Client: A methionine in one of the target's loops has its backbone hydrogen-bonded to the backbone of my 73-residue minibinder. The target is a DEK-C domain-containing protein from Euphorbiaceae, possibly just one domain of it.

Target sequence: MEPEVSRELEKKIAKRVRKILERENLYQMTEKKVREIASKELEISLVNEPFKAIVNRAVEDFLVKLRNQTQKTSLQVQEEFKAKRRSK

Starting binder: MSLEERLKKELRILDKMEKFVERLIAAFGKDEADGFDSEEDRKSNERILRYLKEILQMIKSIKKMIKRMLKSN

Consultant: That is target Met29. The binder has two helices joined by a loop, and they lie along a mostly helical surface stretching from there to target Lys84. Structures and effects on binding alike come from a model's assessment of the interface, and none is measured. Each variant is compared with the incumbent, the best design so far.

Client: What does Ala27Tyr do? That alanine, late in the first helix, makes the bond to Met29 and touches target Gln28.

Consultant: Predicted binding is greatly reduced, and the model cannot place the binder reliably. Where two backbones come this close, there is probably no room for an aromatic ring.

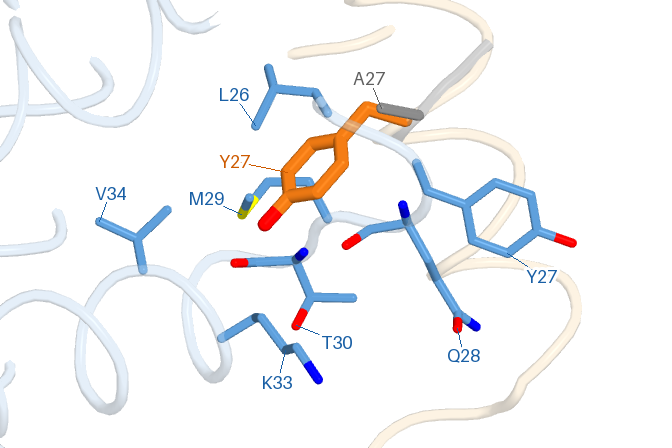
Ala27Tyr overlaid on the incumbent's pose near target Gln28 and Met29, with the old side chain gray, the new one orange and target residues blue. Each close-up shows one of several predicted models, with close polar atoms joined by dashes; the text goes by what most predictions agree on, which may be fewer bonds.

Client: And Tyr51Phe, in the second helix, where the tyrosine rests against target Leu63 and Val64?

Consultant: Predicted binding is essentially unchanged, so the tyrosine stays. Phenylalanine keeps both partners and adds target Arg67, while binder Arg47 loses its salt bridge to target Glu60. The ring seems to matter more than its hydroxyl.

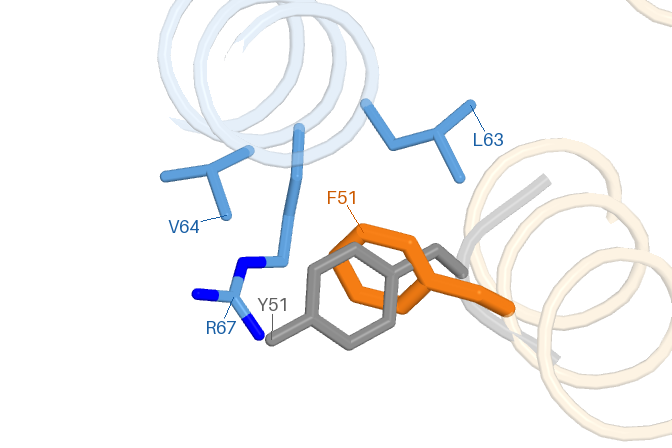
Tyr51Phe beside target Leu63, Val64 and Arg67.

Client: How about Leu52Met with Glu54Met? In the second helix, Leu52 touches target Leu63, and Glu54 has no regular partner.

Consultant: That is a far poorer predicted binder. It sits differently, with Met52 against target Val77 and Met54 still unengaged. Leucine may fit the original patch better, but the two changes cannot be separated.

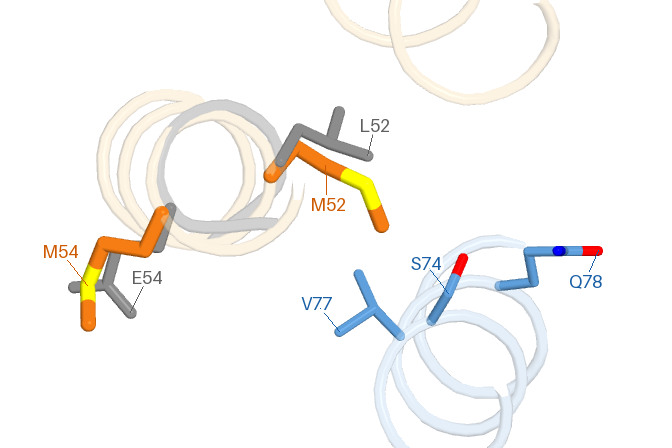
Leu52Met and Glu54Met, with the old binder overlaid on the new pose, near target Ser74, Val77 and Gln78.

Client: In the binder's loop, Lys30 lies against target Tyr27 and Phe36 grazes target Thr30. What of Lys30Met plus Phe36Pro?

Consultant: The pair is expected to hurt badly. The binder settles in another position, and neither new residue holds a contact. Proline restricts the backbone and could reshape the loop, though losing the lysine may contribute.

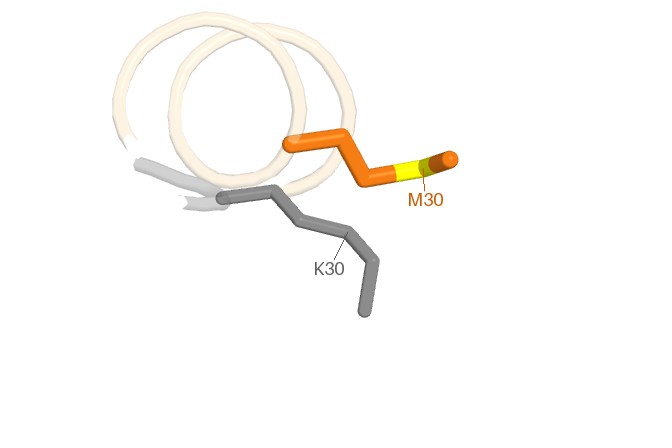
Lys30Met, with the old binder overlaid on the new pose and no target residue close enough to draw.

Client: Consider Asp41Trp and Ile62Tyr, both in the second helix. Asp41 skims target Arg35 and Lys52, while Ile62 meets target Thr70, Ser74 and Val77.

Consultant: This variant is much inferior by the score. Trp41 leans on Lys52, and Tyr62 trades Val77 for target Gln71. The binder shifts, gaining some contacts but losing others, including the backbone bond to Met29. The added bulk plausibly pushes it out of register.

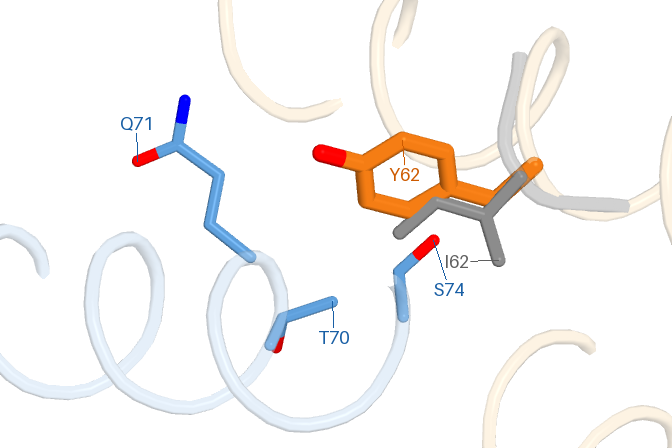
Ile62Tyr, with the old binder overlaid on the new pose, beside target Thr70, Gln71 and Ser74.

Client: What about Arg6Lys with Met58Phe? Arg6, in the first helix, forms a salt bridge with target Glu80. Met58, in the second, covers target Thr70 and Gln71.

Consultant: Predicted binding drops sharply, and no dependable arrangement emerges. Lysine keeps the charge but has less reach, and a rigid ring adapts less readily than methionine. Either could be responsible.

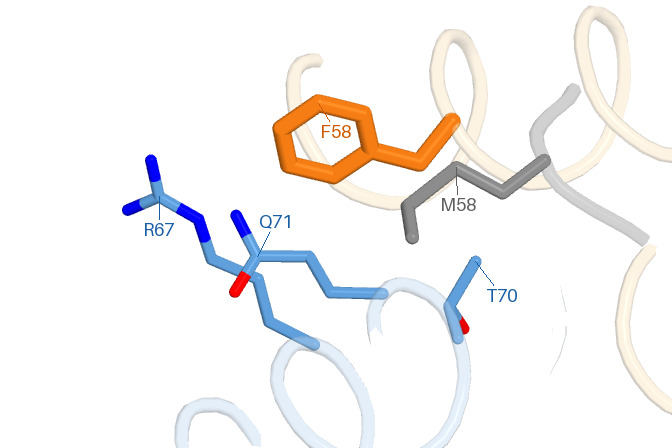
Met58Phe near target Arg67, Thr70 and Gln71.

Client: Take Asp41Ser with Met69Ile. Asp41 has those light contacts with Arg35 and Lys52. Met69, late in the second helix, touches target Phe81 and makes a backbone hydrogen bond to target Lys84.

Consultant: Together they make a much poorer predicted binder, whose placement is uncertain. Serine removes a negative charge near basic residues, and branched isoleucine may fit poorly against Phe81, but neither is seen alone.

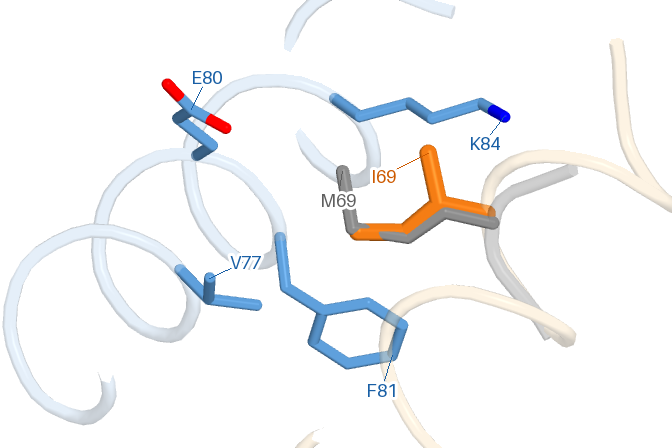
Met69Ile overlaid on the incumbent's pose, near target Val77, Glu80, Phe81 and Lys84.

Client: And Met17Asp with Arg47Lys? Met17, in the first helix, touches target Leu66, and Arg47, in the second, pairs with target Glu60.

Consultant: They come out about level by the score and are not kept. Neither new residue has a lasting partner, though binder Glu32 gains a hydrogen bond to target Gln28. The old contacts appear dispensable, unless that gain offsets them.

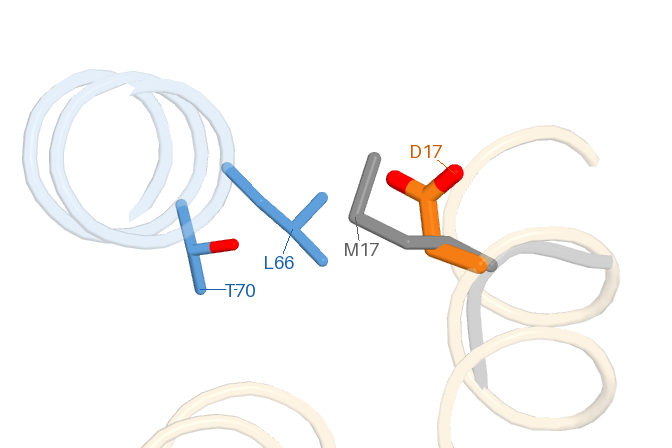
Met17Asp near target Leu66 and Thr70.

Client: What happens with Met65Val? That second-helix methionine lies across target Val77 and Gln78.

Consultant: Predicted binding is strongly reduced. Valine only brushes Val77 and misses Gln78. This is the sole change, so the position probably needs methionine's reach. Valine's weaker preference for helices may also count.

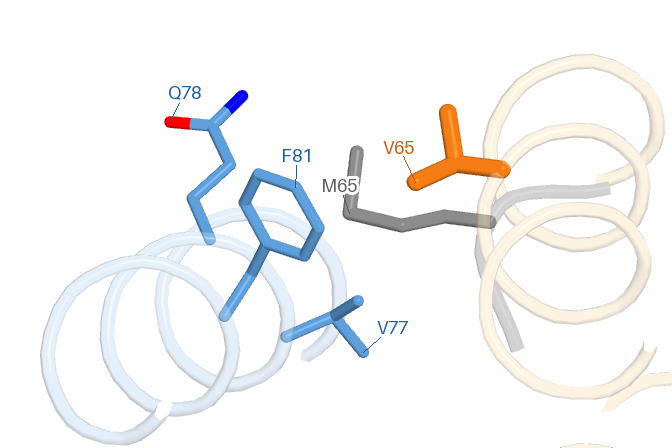
Met65Val facing target Val77, Gln78 and Phe81.

Client: And Asp37Glu, in the loop? The aspartate nestles against target Lys32 in a salt bridge.

Consultant: It is expected to hurt a great deal. Glutamate makes no stable contact, and a new one between binder Met58 and target Arg67 does not compensate. With the charge the same, the likely problem is geometry, since an extra methylene moves the carboxylate.

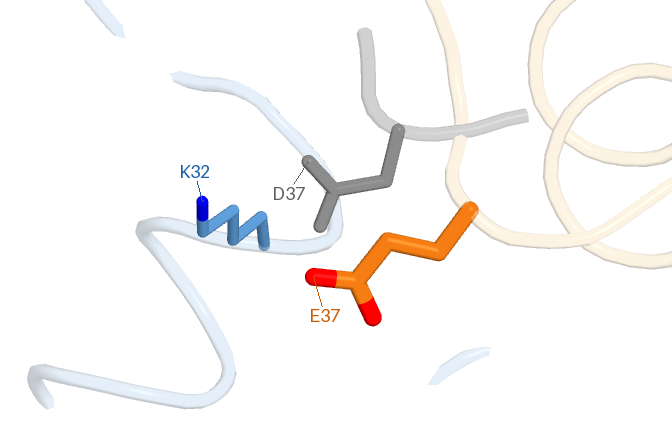
Asp37Glu beside target Lys32.

Client: How do Lys30Arg and Ile55Met fare? Lys30 meets target Tyr27, and Ile55, midway along the second helix, sits on target Leu66 and Arg67.

Consultant: The variant is far inferior by the score, and the model finds no convincing way to seat it. Flexible methionine may fill the central patch less snugly than isoleucine, but the arginine cannot be ruled out.

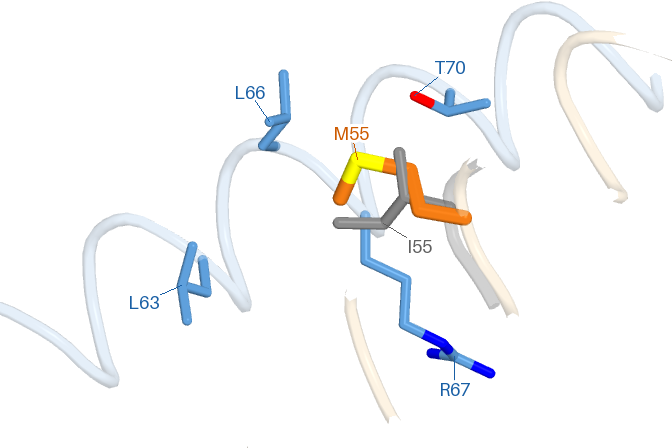
Ile55Met overlaid on the incumbent's pose, near target Leu63, Leu66, Arg67 and Thr70.

Client: Suppose the first helix gets Leu24Tyr and Phe28Val. Both old residues touch target Leu21, and Phe28 also covers target Met29 and Thr30.

Consultant: That is a poorer predicted binder. Tyr24 takes over Met29 and Thr30, Val28 hardly reaches Thr30, and neither holds Leu21. Binder Phe20 also loses target Glu22 and Leu66. New polar contacts elsewhere apparently cannot replace this hydrophobic cluster.

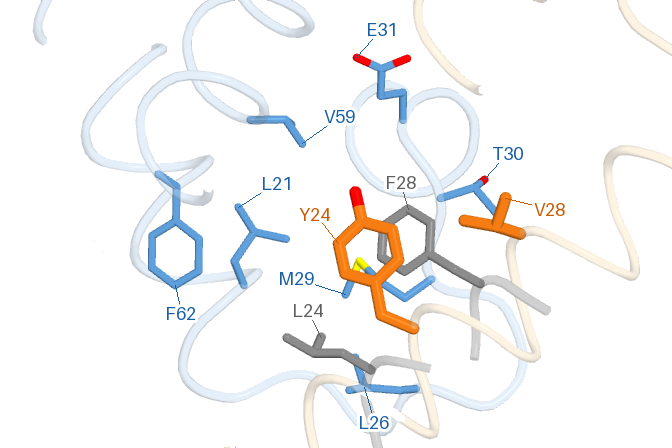
Leu24Tyr and Phe28Val around target Leu21, Met29, Thr30 and Phe62.

Client: What about Gly35Gln? That loop glycine has no consistent contact with the target.

Consultant: Predicted binding is improved, and this variant becomes the incumbent. Gln35 hydrogen-bonds to target Gln28 and rests on target Thr30, while binder Asp41 gains a salt bridge to target Arg35. An amide side chain seems well suited to this polar loop, reaching partners that glycine cannot.

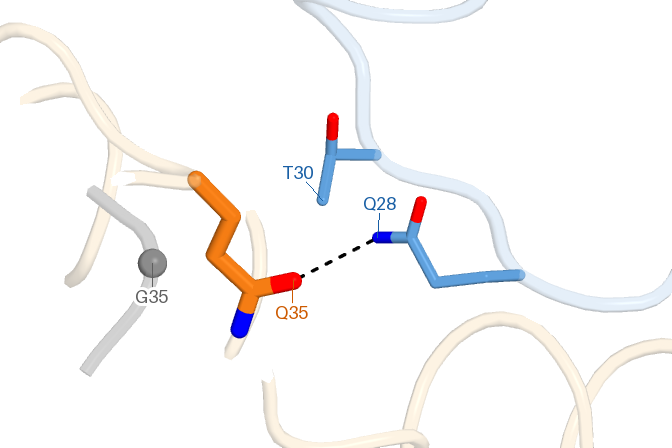
Gly35Gln beside target Gln28 and Thr30.

Client: On that background, what do Glu10His and Lys30Ser do? Glu10, in the first helix, touches target Thr73, and Lys30 now touches target Tyr27 and Gln28.

Consultant: Predicted binding stays about the same, so the incumbent stands. His10 spreads over target Thr73, Gln76 and Val77. Ser30 keeps only a faint contact with Gln28, which binder Ala27 no longer touches. A gain and a loss may be cancelling.

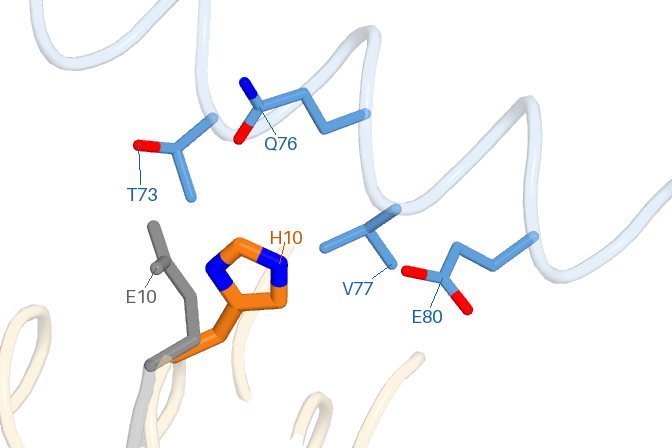
Glu10His near target Thr73, Gln76, Val77 and Glu80.

Client: And Glu10His with Asp34Gly? Glu10 has its Thr73 contact, and Asp34, in the loop, just grazes target Lys32.

Consultant: This is a better predicted binder, and both changes carry forward. His10 again covers Thr73, Gln76 and Val77, while Gly34 remains marginal. Binder Met17 gains target Gln69 and binder Leu24 regains target Leu21, though Asp41 loses its bridge to Arg35. Histidine offers a broad ring and removes a negative charge near target Glu80, and glycine may relax the loop, but neither earns the credit alone.

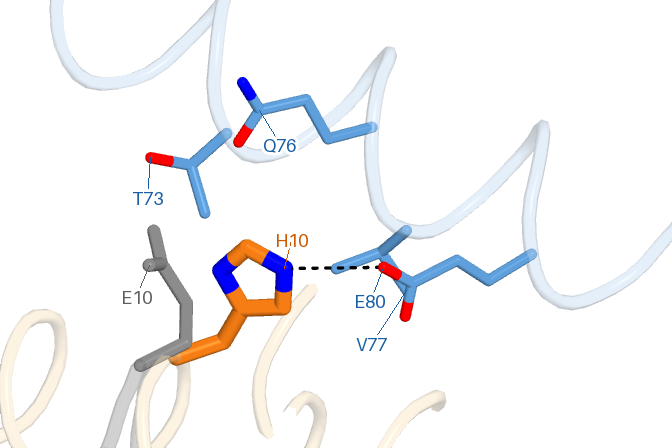
Glu10His alongside target Thr73, Gln76, Val77 and Glu80.

Client: What does Ile13Lys do? That first-helix isoleucine has no regular target partner.

Consultant: It is expected neither to help nor to hurt appreciably, and it is not adopted. Lysine finds no partner either, so the position presumably lies outside the interface.

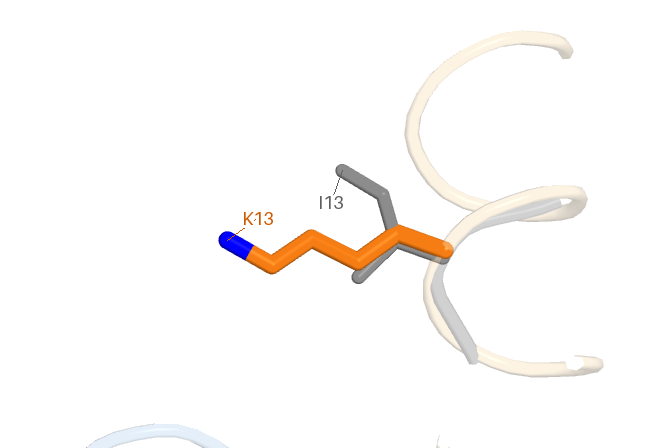
Ile13Lys, with no target residue near enough to draw.

Client: How about Lys30Ser with Ile48Tyr? Lys30 touches target Tyr27 and Gln28, and Ile48, in the second helix, meets target Glu31 and Leu63.

Consultant: Predicted binding is reduced. Ser30 retains only Gln28. Tyr48 keeps the old partners, adds target Val59 and hydrogen-bonds to target Glu31 and Asn56. Salt bridges form nearby too, but binder Asp41 comes close to the like-charged Glu31, Gln35 loses its bond to Gln28, and Leu24 leaves Leu21. The large ring may disturb its surroundings, although the serine could share the blame.

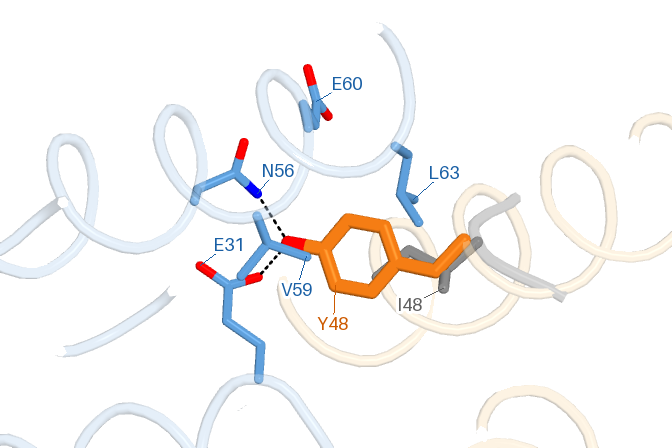
Ile48Tyr among target Glu31, Asn56, Val59, Glu60 and Leu63.

Client: And Asp41Glu? In the incumbent, that aspartate forms a salt bridge with target Lys52.

Consultant: The two are about equal by the score, so aspartate stays. Glutamate bridges both target Arg35 and Lys52, and binder Ile62 picks up target Thr70. However, binder Met69 and Ser72 lose their hydrogen bonds to target Lys84, which may offset the gain.

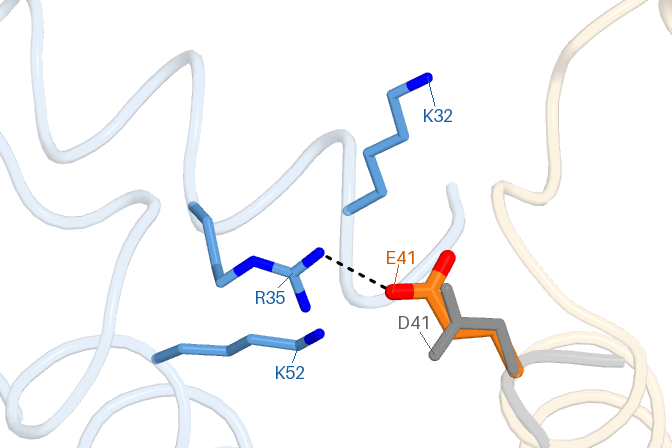
Asp41Glu near target Lys32, Arg35 and Lys52.

Client: Which design comes out best overall?

Consultant: The one carrying Glu10His, Asp34Gly and Gly35Gln. It is a better predicted binder than the start, and its interface is modelled with confidence.

Final binder: MSLEERLKKHLRILDKMEKFVERLIAAFGKDEAGQFDSEEDRKSNERILRYLKEILQMIKSIKKMIKRMLKSN

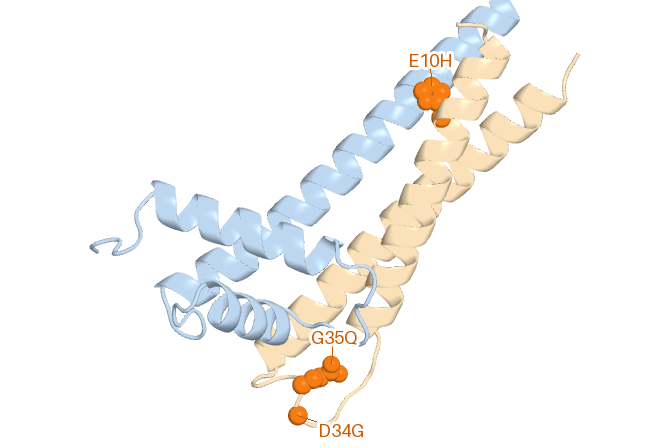
The final complex, with the target pale blue, the binder pale orange and side chains that differ from the start as orange spheres.

Client: So what does this target want from a binder?

Consultant: The predictions favor a long, closely fitted hydrophobic face. Binder Phe20, Leu24 and Phe28 gather around target Leu21. Ile48, Leu52, Ile55 and an aromatic ring at 51 cover the stretch from target Leu63 to Arg67, and Met58, Ile62, Met65 and Met69 continue toward target Phe81.

Single changes give the clearest guidance on the binder: a small residue at 27 beside target Met29, glutamine at 35 for target Gln28 and Thr30, aspartate at 37 for target Lys32, and a long side chain at 65 over target Val77. Either acid serves at 41. Histidine at 10 with glycine at 34 is favored as a pair.

The predictions argue against bulk at 27, lengthening Asp37 and shortening Met65. With less certainty, since these changes come in pairs, they also disfavor new aromatic rings at 24, 41, 48, 58 or 62 and proline at 36. Extra contacts at one position are not expected to help when the fit elsewhere loosens.